The target is a UPAR/Ly6 domain-containing protein from Boreoeutheria.

Target sequence: MRGQEQILEKIASKCYFSASTGDELSVDDRHLPEIIQCRTCHIQFPREKCSRGRGLCIAVKEEACTTGKIFKNDGTLWLTFRGCLKNCANVNNIKWSVYLVNFRCCRSHDLCNEDI

Starting minibinder sequence: QSEEIRKYRRALRKAIRIVEKSPYDKEILKFLRVLDENAGENPEIFKILFQHIAHGLKDLIEESGGDEEDFEDIEEVLEQ

Folding the sequences together gives this model.
């Protein structure tokens, strides 16, 4: 679990979108919008509409749109959340109790996190 | 570390007490309880998840009949 805590600290402290995917993305922030809108959904259960907090948030320079998914230990999806996240990074399989947490991030256009 | 998490959990437990008065949000209540029960195992994940939902908790507390005193603790941990 120490590796997960170090990964989480990097998520919280770094503005770096490609490090967690293992891909070397051509991240050139000169072409990214300085301010984008992101979809919010505080909790969405599988096969349902957003249960709570559907709306918009504003991601400023060091933030991105995110979609997070929490999986149960049998591998099934428990819930999804969307919003703005500072120092967002694509990370899979972060252990949290009996759950696994995935984060995906985007900053390419308004509401880019709706389909991730 | 420990004191920061205690502050977050205090705010979370207050929110749970208010939200459980409004039974139409039982799926959200289940998540809040799981979040509180697992706060000690991975404090960084707890902080991220709590901060993500804390903006919505203010609205939820207001809809459940709470007032500004009921969400001051949540605002404090969001902005510190």
């Amino acid at each position: 679990m120490r590796g997960q805590e170090q990964i989480l600290e990097k998520i919280a402290s770094k503005c770096y979108f490609s490090a967690s995917t293992g891909d070397e993305l051509s991240v050139d922030d000169r072409h990214l919008p300085e301010i984008i809108q992101c979809r919010t959904c505080h909790i969405q259960f599988p096969r349902e509409k957003c249960s709570r907090g559907r709306g918009l948030c504003i991601a400023v320079k060091e933030e991105a749109c995110t979609t997070g998914k929490i999986f149960k230990n049998d591998g099934t999806l428990w819930l999804t959340f969307r919003g703005c996240l500072k120092n967002c990074a694509n990370v899979n399989n972060i252990k949290w109790s009996v759950y696994l947490v995935n984060f995906r991030c985007c900053r390419s256009h308004d509401l880019c996190n709706e389909d991730i | 570390q420990s004191e920061e998490i205690r502050k977050y959990r205090r705010a979370l437990r207050k929110a749970i007490r208010i939200v459980e008065k409004s039974p139409y949000d039982k799926e959200i209540l289940k998540f809040l309880r799981v979040l509180d029960e697992n706060a000690g195992e991975n404090p960084e994940i707890f902080k991220i998840l709590f901060q993500h939902i804390a903006h919505g908790l203010k609205d939820l507390i207001e809809e459940s009949g709470g007032d500004e005193e009921d969400f001051e603790d949540i605002e404090e941990v969001l902005e510190q």

All structures and outcomes here are model predictions, not experimental measurements.

What does Phe46Ser do in the binder's third helix, where the phenylalanine has no steady contact with the target? The change is expected to hurt, so the starting sequence remains the working design. Serine hydrogen-bonds to target Trp96, and binder Asp25 gains a salt bridge to target Arg52. These gains do not explain the result, though the lost ring may have supported the binder's own fold.

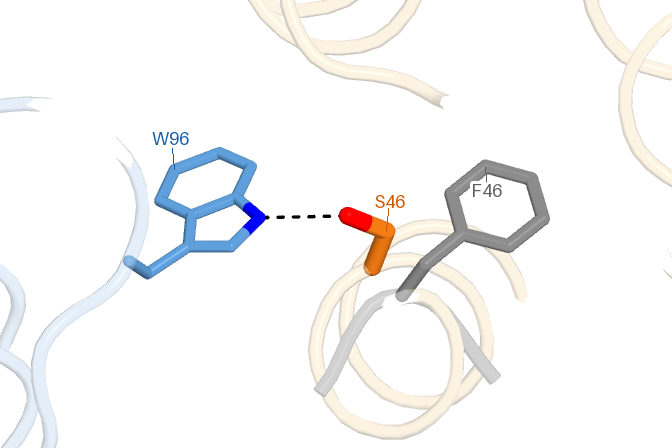
Phe46Ser near target Trp96, with the old side chain gray, the new one orange and target residues blue. The close-ups each come from a single predicted structure, whose polar contacts are dashed; only those that persist from model to model count as bonds in the text.

How does Phe31Trp/Asn38Val fare in the second helix, given that Phe31 packs against target Ile43, Trp78 and Leu79, and Asn38 against Trp96 and Ser97? It scores below the working design. Both replacements keep those partners, and Val38 adds a backbone hydrogen bond to Trp96. Tryptophan may be too bulky, or branched valine may suit the helix poorly, but their effects cannot be separated.

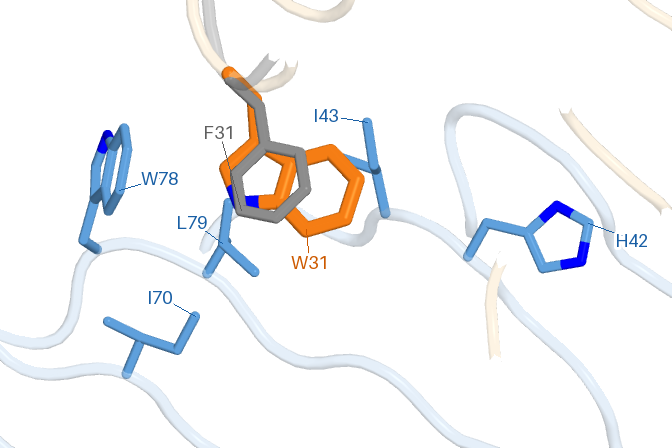
Phe31Trp with target His42, Ile43, Ile70, Trp78 and Leu79.

What follows from Glu44Arg, which reverses the charge of a third-helix residue resting on target Leu8? Predicted affinity is higher, and this becomes the working design. Arginine finds no steady partner, but the pose shifts. Binder Glu27 and Ile28 reach target Trp78 and Glu27 pairs with Lys72, while contacts with Phe45, Ile43 and Leu79 are lost. The benefit probably comes from the new seating or the altered charge.

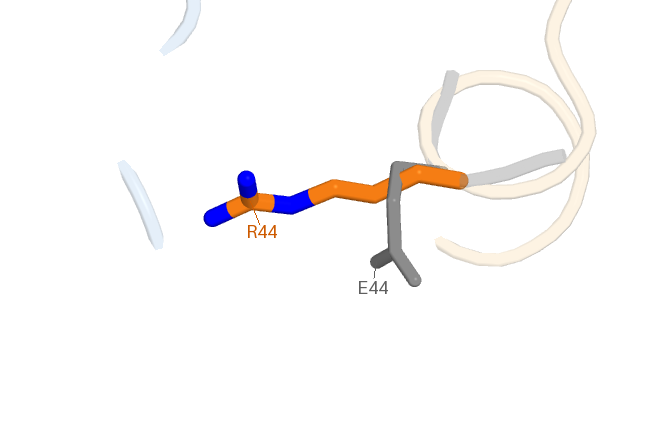
Glu44Arg, with the old binder laid onto the new pose and no target residue close enough to draw.

What about Glu27Ser/Ile45Met/Asp59Tyr? Glu27 pairs with target Lys72 and touches Trp78, Ile45 lies against Val91 and Trp96, and Asp59 hydrogen-bonds to His42. Predicted affinity is about the same, and the working design stays. Met45 additionally reaches Ile94 and Tyr59 lies against His42 and Arg52, but the salt bridge and the side-chain bond to His42 disappear. Added packing may offset the lost polar contacts.

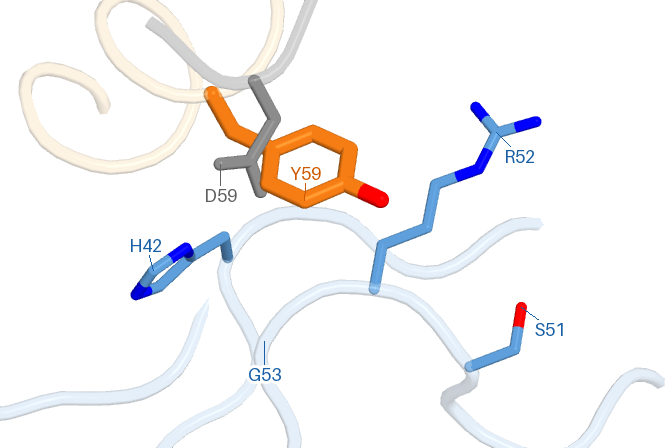
Asp59Tyr with target His42, Ser51, Arg52 and Gly53.

How does Glu27Arg/Gly56Ser compare, when Glu27 contacts target Lys72 and Trp78, and Gly56 only grazes His42 and Ile43? The pair is expected to help and is carried forward. In a shifted pose, Arg27 lies along target Phe45 and forms a salt bridge with Glu48, while Ser56 hydrogen-bonds to His42. Arginine's long stem and charged tip plausibly suit an aromatic ring near an acid, and serine may steady the helix better than glycine. Either change could be responsible.

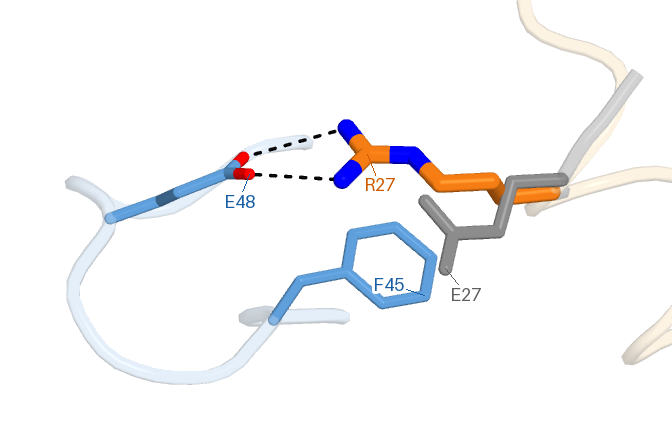
Glu27Arg with target Phe45 and Glu48, the old binder laid onto the new pose.

What happens with Phe31Ser/Asn38Leu/His52Glu? Phe31 covers target Ile43, Trp78 and Leu79, Asn38 hydrogen-bonds to Trp96 and Ser97, and binder His52 touches Phe81 and bonds to His42 and Cys84. This variant is expected to be a much weaker binder. Glu52 keeps the histidine's contacts, but Ser31 retains only Trp78 and Leu38 loses the hydrogen bonds. Binder Leu35 and Ile45 also leave Trp96. Lost hydrophobic cover and polar anchoring are the likely costs.

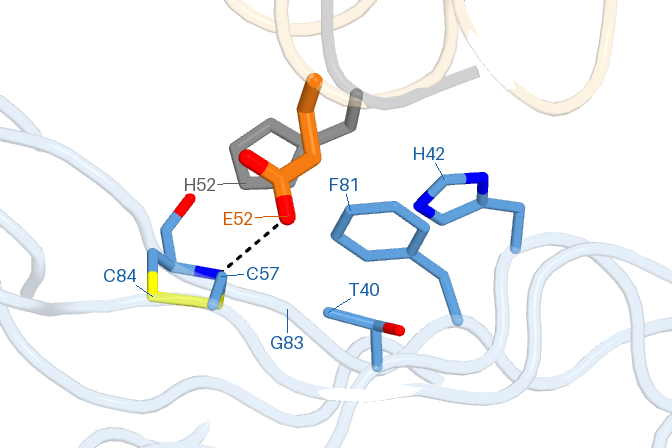
His52Glu with target Thr40, His42, Cys57, Phe81, Gly83 and Cys84, the old binder laid onto the new pose.

Where does Tyr24Glu/Ile53Gln/Asp59Glu land, given that loop residue Tyr24 and helical Asp59 merely brush target Arg52, while Ile53 packs against His42 and Ile43? It scores about level with the working design and is not kept. Glu24 has no steady contact, Gln53 stays on His42 and bonds to its backbone, and Glu59 forms a salt bridge with Arg52. The polar gains may just balance the loss of Ile43.

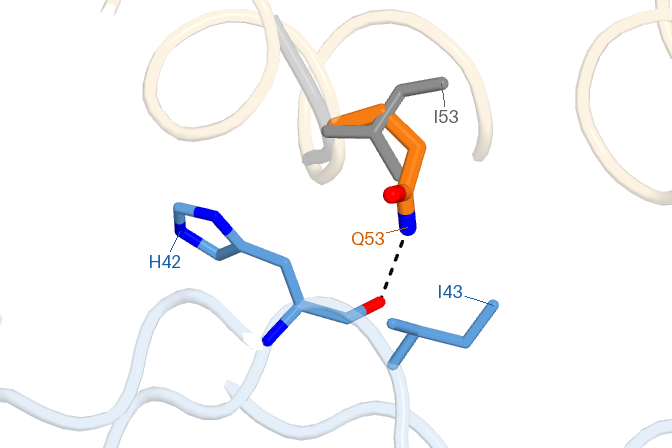
Ile53Gln with target His42 and Ile43.

What is the effect of Glu41Lys/His52Lys/Leu60Ile? Glu41 rests on target Trp96 and Ser97, binder His52 contacts His42, Phe81 and Cys84, and Leu60 lies against target Arg52. Predicted affinity is lower. Lys41 loses steady contact, Lys52 gives up the backbone bond to His42, and Ile60 hardly reaches Arg52. Each site loosens, so the cost may be shared.

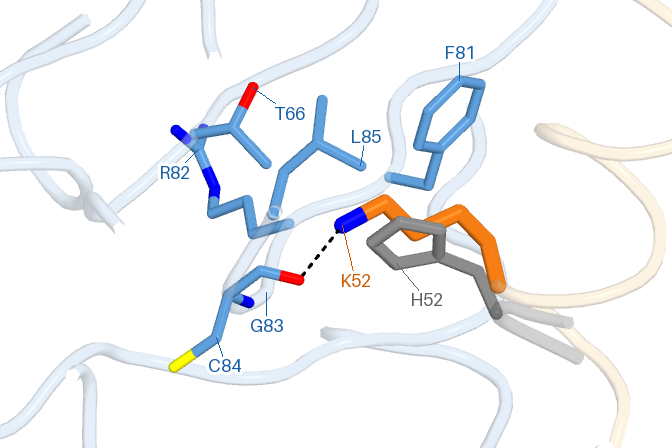
His52Lys with target Thr66, Phe81, Arg82, Gly83, Cys84 and Leu85.

How does the binder respond to Tyr24Phe/Ile53Ala/Glu63Pro, when Tyr24 skims target Arg52, Ile53 touches His42 and Ile43, and Glu63 forms a salt bridge with Arg52? The combination is expected to hurt. Phe24 settles against Arg52, but Ala53 and Pro63 have no steady partners. Lost packing, a lost charge pair and proline in a helix probably outweigh the gains, which include bonds from binder Arg44 to the target's backbone.

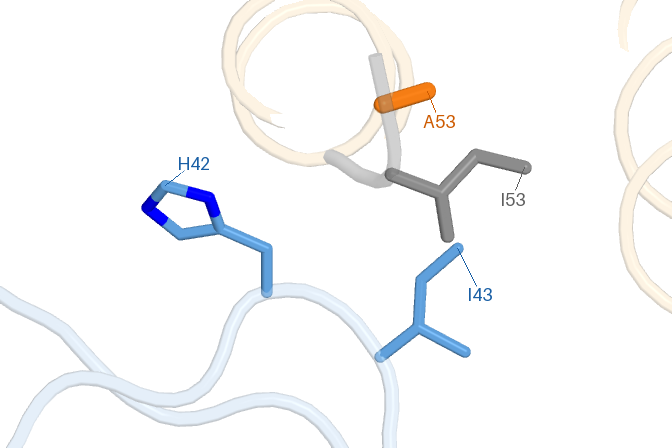
Ile53Ala with target His42 and Ile43.

What comes of Leu35Phe, at a second-helix position that leans on target Trp96? The variant scores below the working design. Phenylalanine still meets Trp96 and binder Leu49 gains Phe103, but binder Val34 loses Trp96 and Ile48 loses Leu85. The larger ring seems to displace its neighbors.

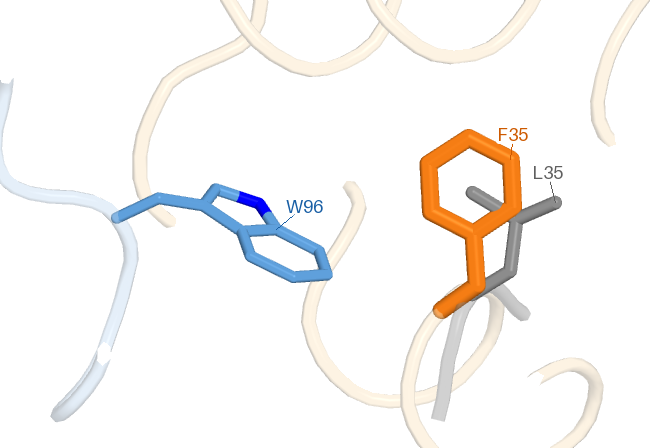
Leu35Phe beside target Trp96.

And Leu49Phe, where the third-helix leucine sits against target Ile70, Phe81 and Trp96? Predicted affinity is essentially unchanged, so leucine stays. The ring keeps those partners and adds Val101, while binder Ile45 loses Ile94. This hydrophobic patch apparently has room for more bulk without rewarding it.

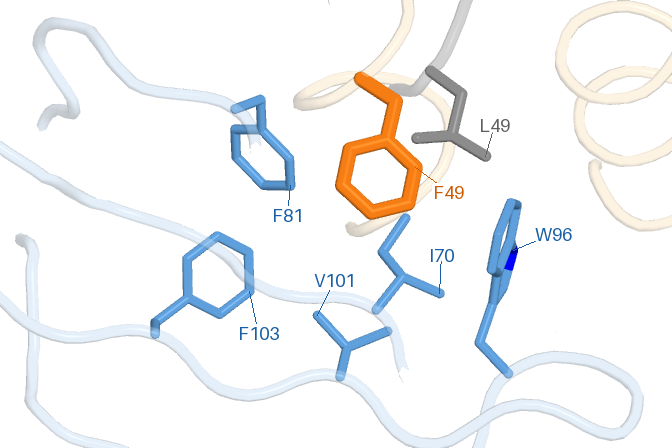
Leu49Phe with target Ile70, Phe81, Trp96, Val101 and Phe103.

What does Val34Pro/Gln51Lys bring, given that Val34 nestles among target Trp78, Trp96 and Tyr99, and Gln51 has no steady partner? It is expected to hurt considerably. Pro34 only grazes Trp96 and Tyr99, and Lys51 finds no lasting contact. Proline is the likelier cause, since it gives up packing against these rings and lacks the backbone hydrogen a helix needs.

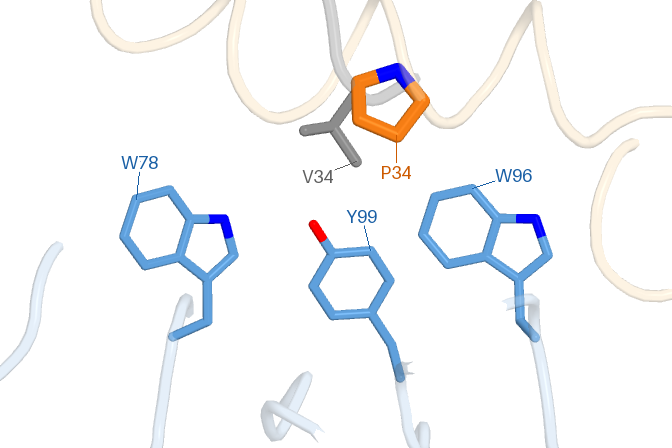
Val34Pro with target Trp78, Trp96 and Tyr99.

How does Ile18Val/His52Ser/Ser56Ala turn out? Ile18, in the first helix, has no steady target contact, binder His52 contacts target His42, Phe81 and Cys84, and Ser56 hydrogen-bonds to His42. This variant is expected to be a stronger binder and becomes the working design. Val18 stays clear of the target, while Ser52 and Ala56 pack against Phe81 and His42 respectively, without the former hydrogen bonds. Binder Phe31 gains Ile70 and Phe81, and Arg44 bonds to the backbone of Asn90. Smaller side chains may let the helices seat better, although no change is tested alone.

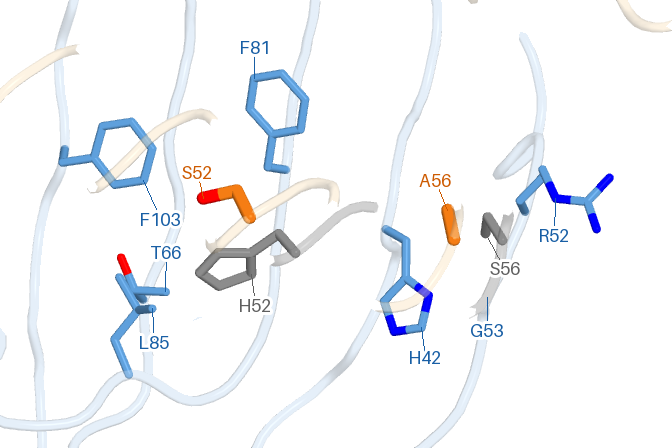
His52Ser/Ser56Ala with target His42, Arg52, Gly53, Thr66, Phe81, Leu85 and Phe103.

What results from Ile53Ala/Leu60Ile, with Ile53 resting on target Ile43 and Leu60 on Arg52? Predicted affinity is much lower. Ile60 still touches Arg52, but Ala53 loses steady contact, and binder Phe31, Arg44 and Ala56 part from Ile70, Asn90 and His42 respectively. Alanine probably leaves a gap that the longer glutamine did not. However, Ile60 also appeared in an earlier weaker variant and may share the blame.

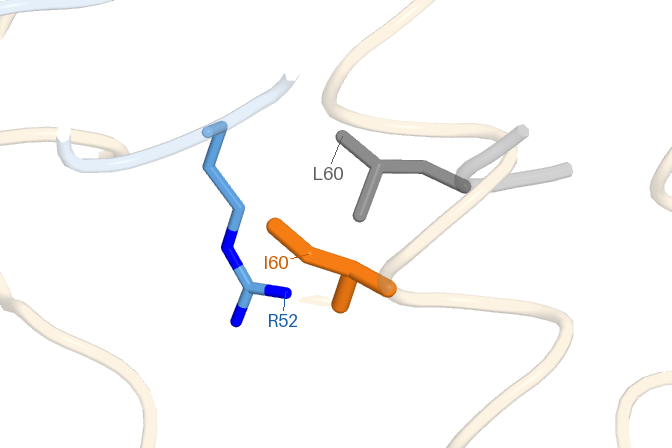
Leu60Ile beside target Arg52.

Where does Tyr24Glu/Val34Pro/Leu57Ile stand, when Tyr24 brushes target Arg52, Val34 packs against Trp78, Trp96 and Tyr99, and Leu57 has no steady partner? It scores far below the working design. Glu24 and Ile57 make no lasting contact, and Pro34 hardly touches the rings. The pose shifts, and binder Asn38 loses its backbone bond to Trp96. Since Glu24 also appeared in a neutral variant, suspicion again falls on proline.

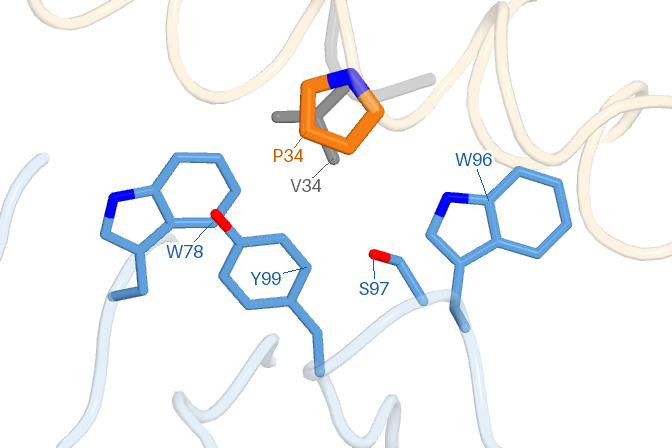
Val34Pro with target Trp78, Trp96, Ser97 and Tyr99.

What does Arg27Thr/Phe31Met/Arg44Leu do? Arg27 contacts target Phe45 and Glu48, Phe31 covers Ile70, Trp78, Leu79 and Phe81, and Arg44 bonds to the backbone of Asn90. The model expects a much weaker binder. Thr27 keeps Phe45 but loses the salt bridge, Met31 trades Ile70 and Phe81 for Ile43, and Leu44 gives up Asn90 for Leu8. Losing the ring and the arginines' polar contacts plausibly adds up, though their shares are unknown.

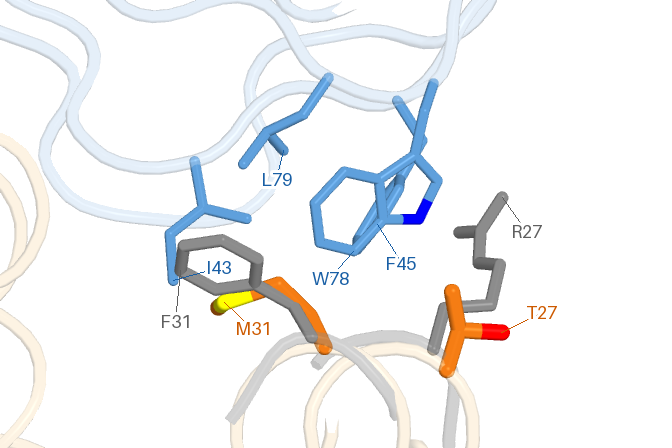
Phe31Met and Arg27Thr with target Ile43, Phe45, Trp78 and Leu79, the old binder laid onto the new pose.

The best design overall carries Ile18Val/Glu27Arg/Glu44Arg/His52Ser/Gly56Ala relative to the start. Its predicted affinity is much higher, and its interface is modelled with confidence.

Final sequence: QSEEIRKYRRALRKAIRVVEKSPYDKRILKFLRVLDENAGENPRIFKILFQSIAHALKDLIEESGGDEEDFEDIEEVLEQ

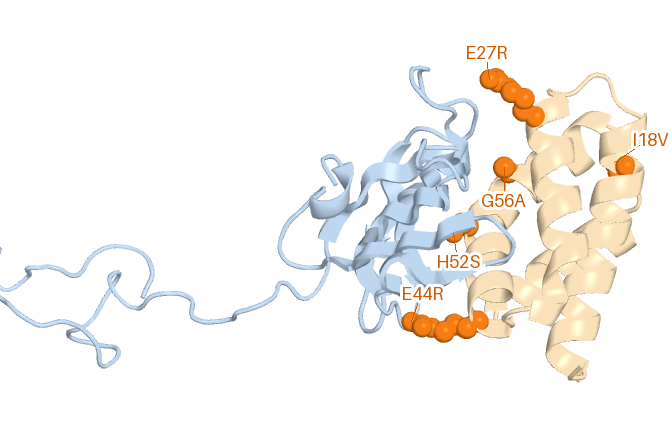
The final complex, with the target pale blue, the binder pale orange and side chains that differ from the start as orange spheres.

The predictions favor hydrophobic side chains from the binder's second and third helices, fitted to the target's strands. Binder Phe31 covers target Ile70, Trp78, Leu79 and Phe81, while Val34, Leu35, Ile45 and Leu49 gather around Trp96. Binder Ile48 meets Leu85 and Phe103, and Ile28 and Ile53 meet Ile43. Small residues at binder positions 52 and 56 appear to suit target Phe81 and His42.

Around this core, the favored design places Arg27 by target Glu48, Asn38 by Trp96 and Ser97, and Leu60 and Glu63 by Arg52, with arginine preferred to glutamate at binder position 44. The predictions argue against proline at 34, extra bulk at 35 and serine at 46. From combined changes only, they also disfavor replacing Phe31, alanine at 53 and isoleucine at 60. An added contact does not reliably raise predicted affinity, so preserving the fit of neighboring residues appears to matter more.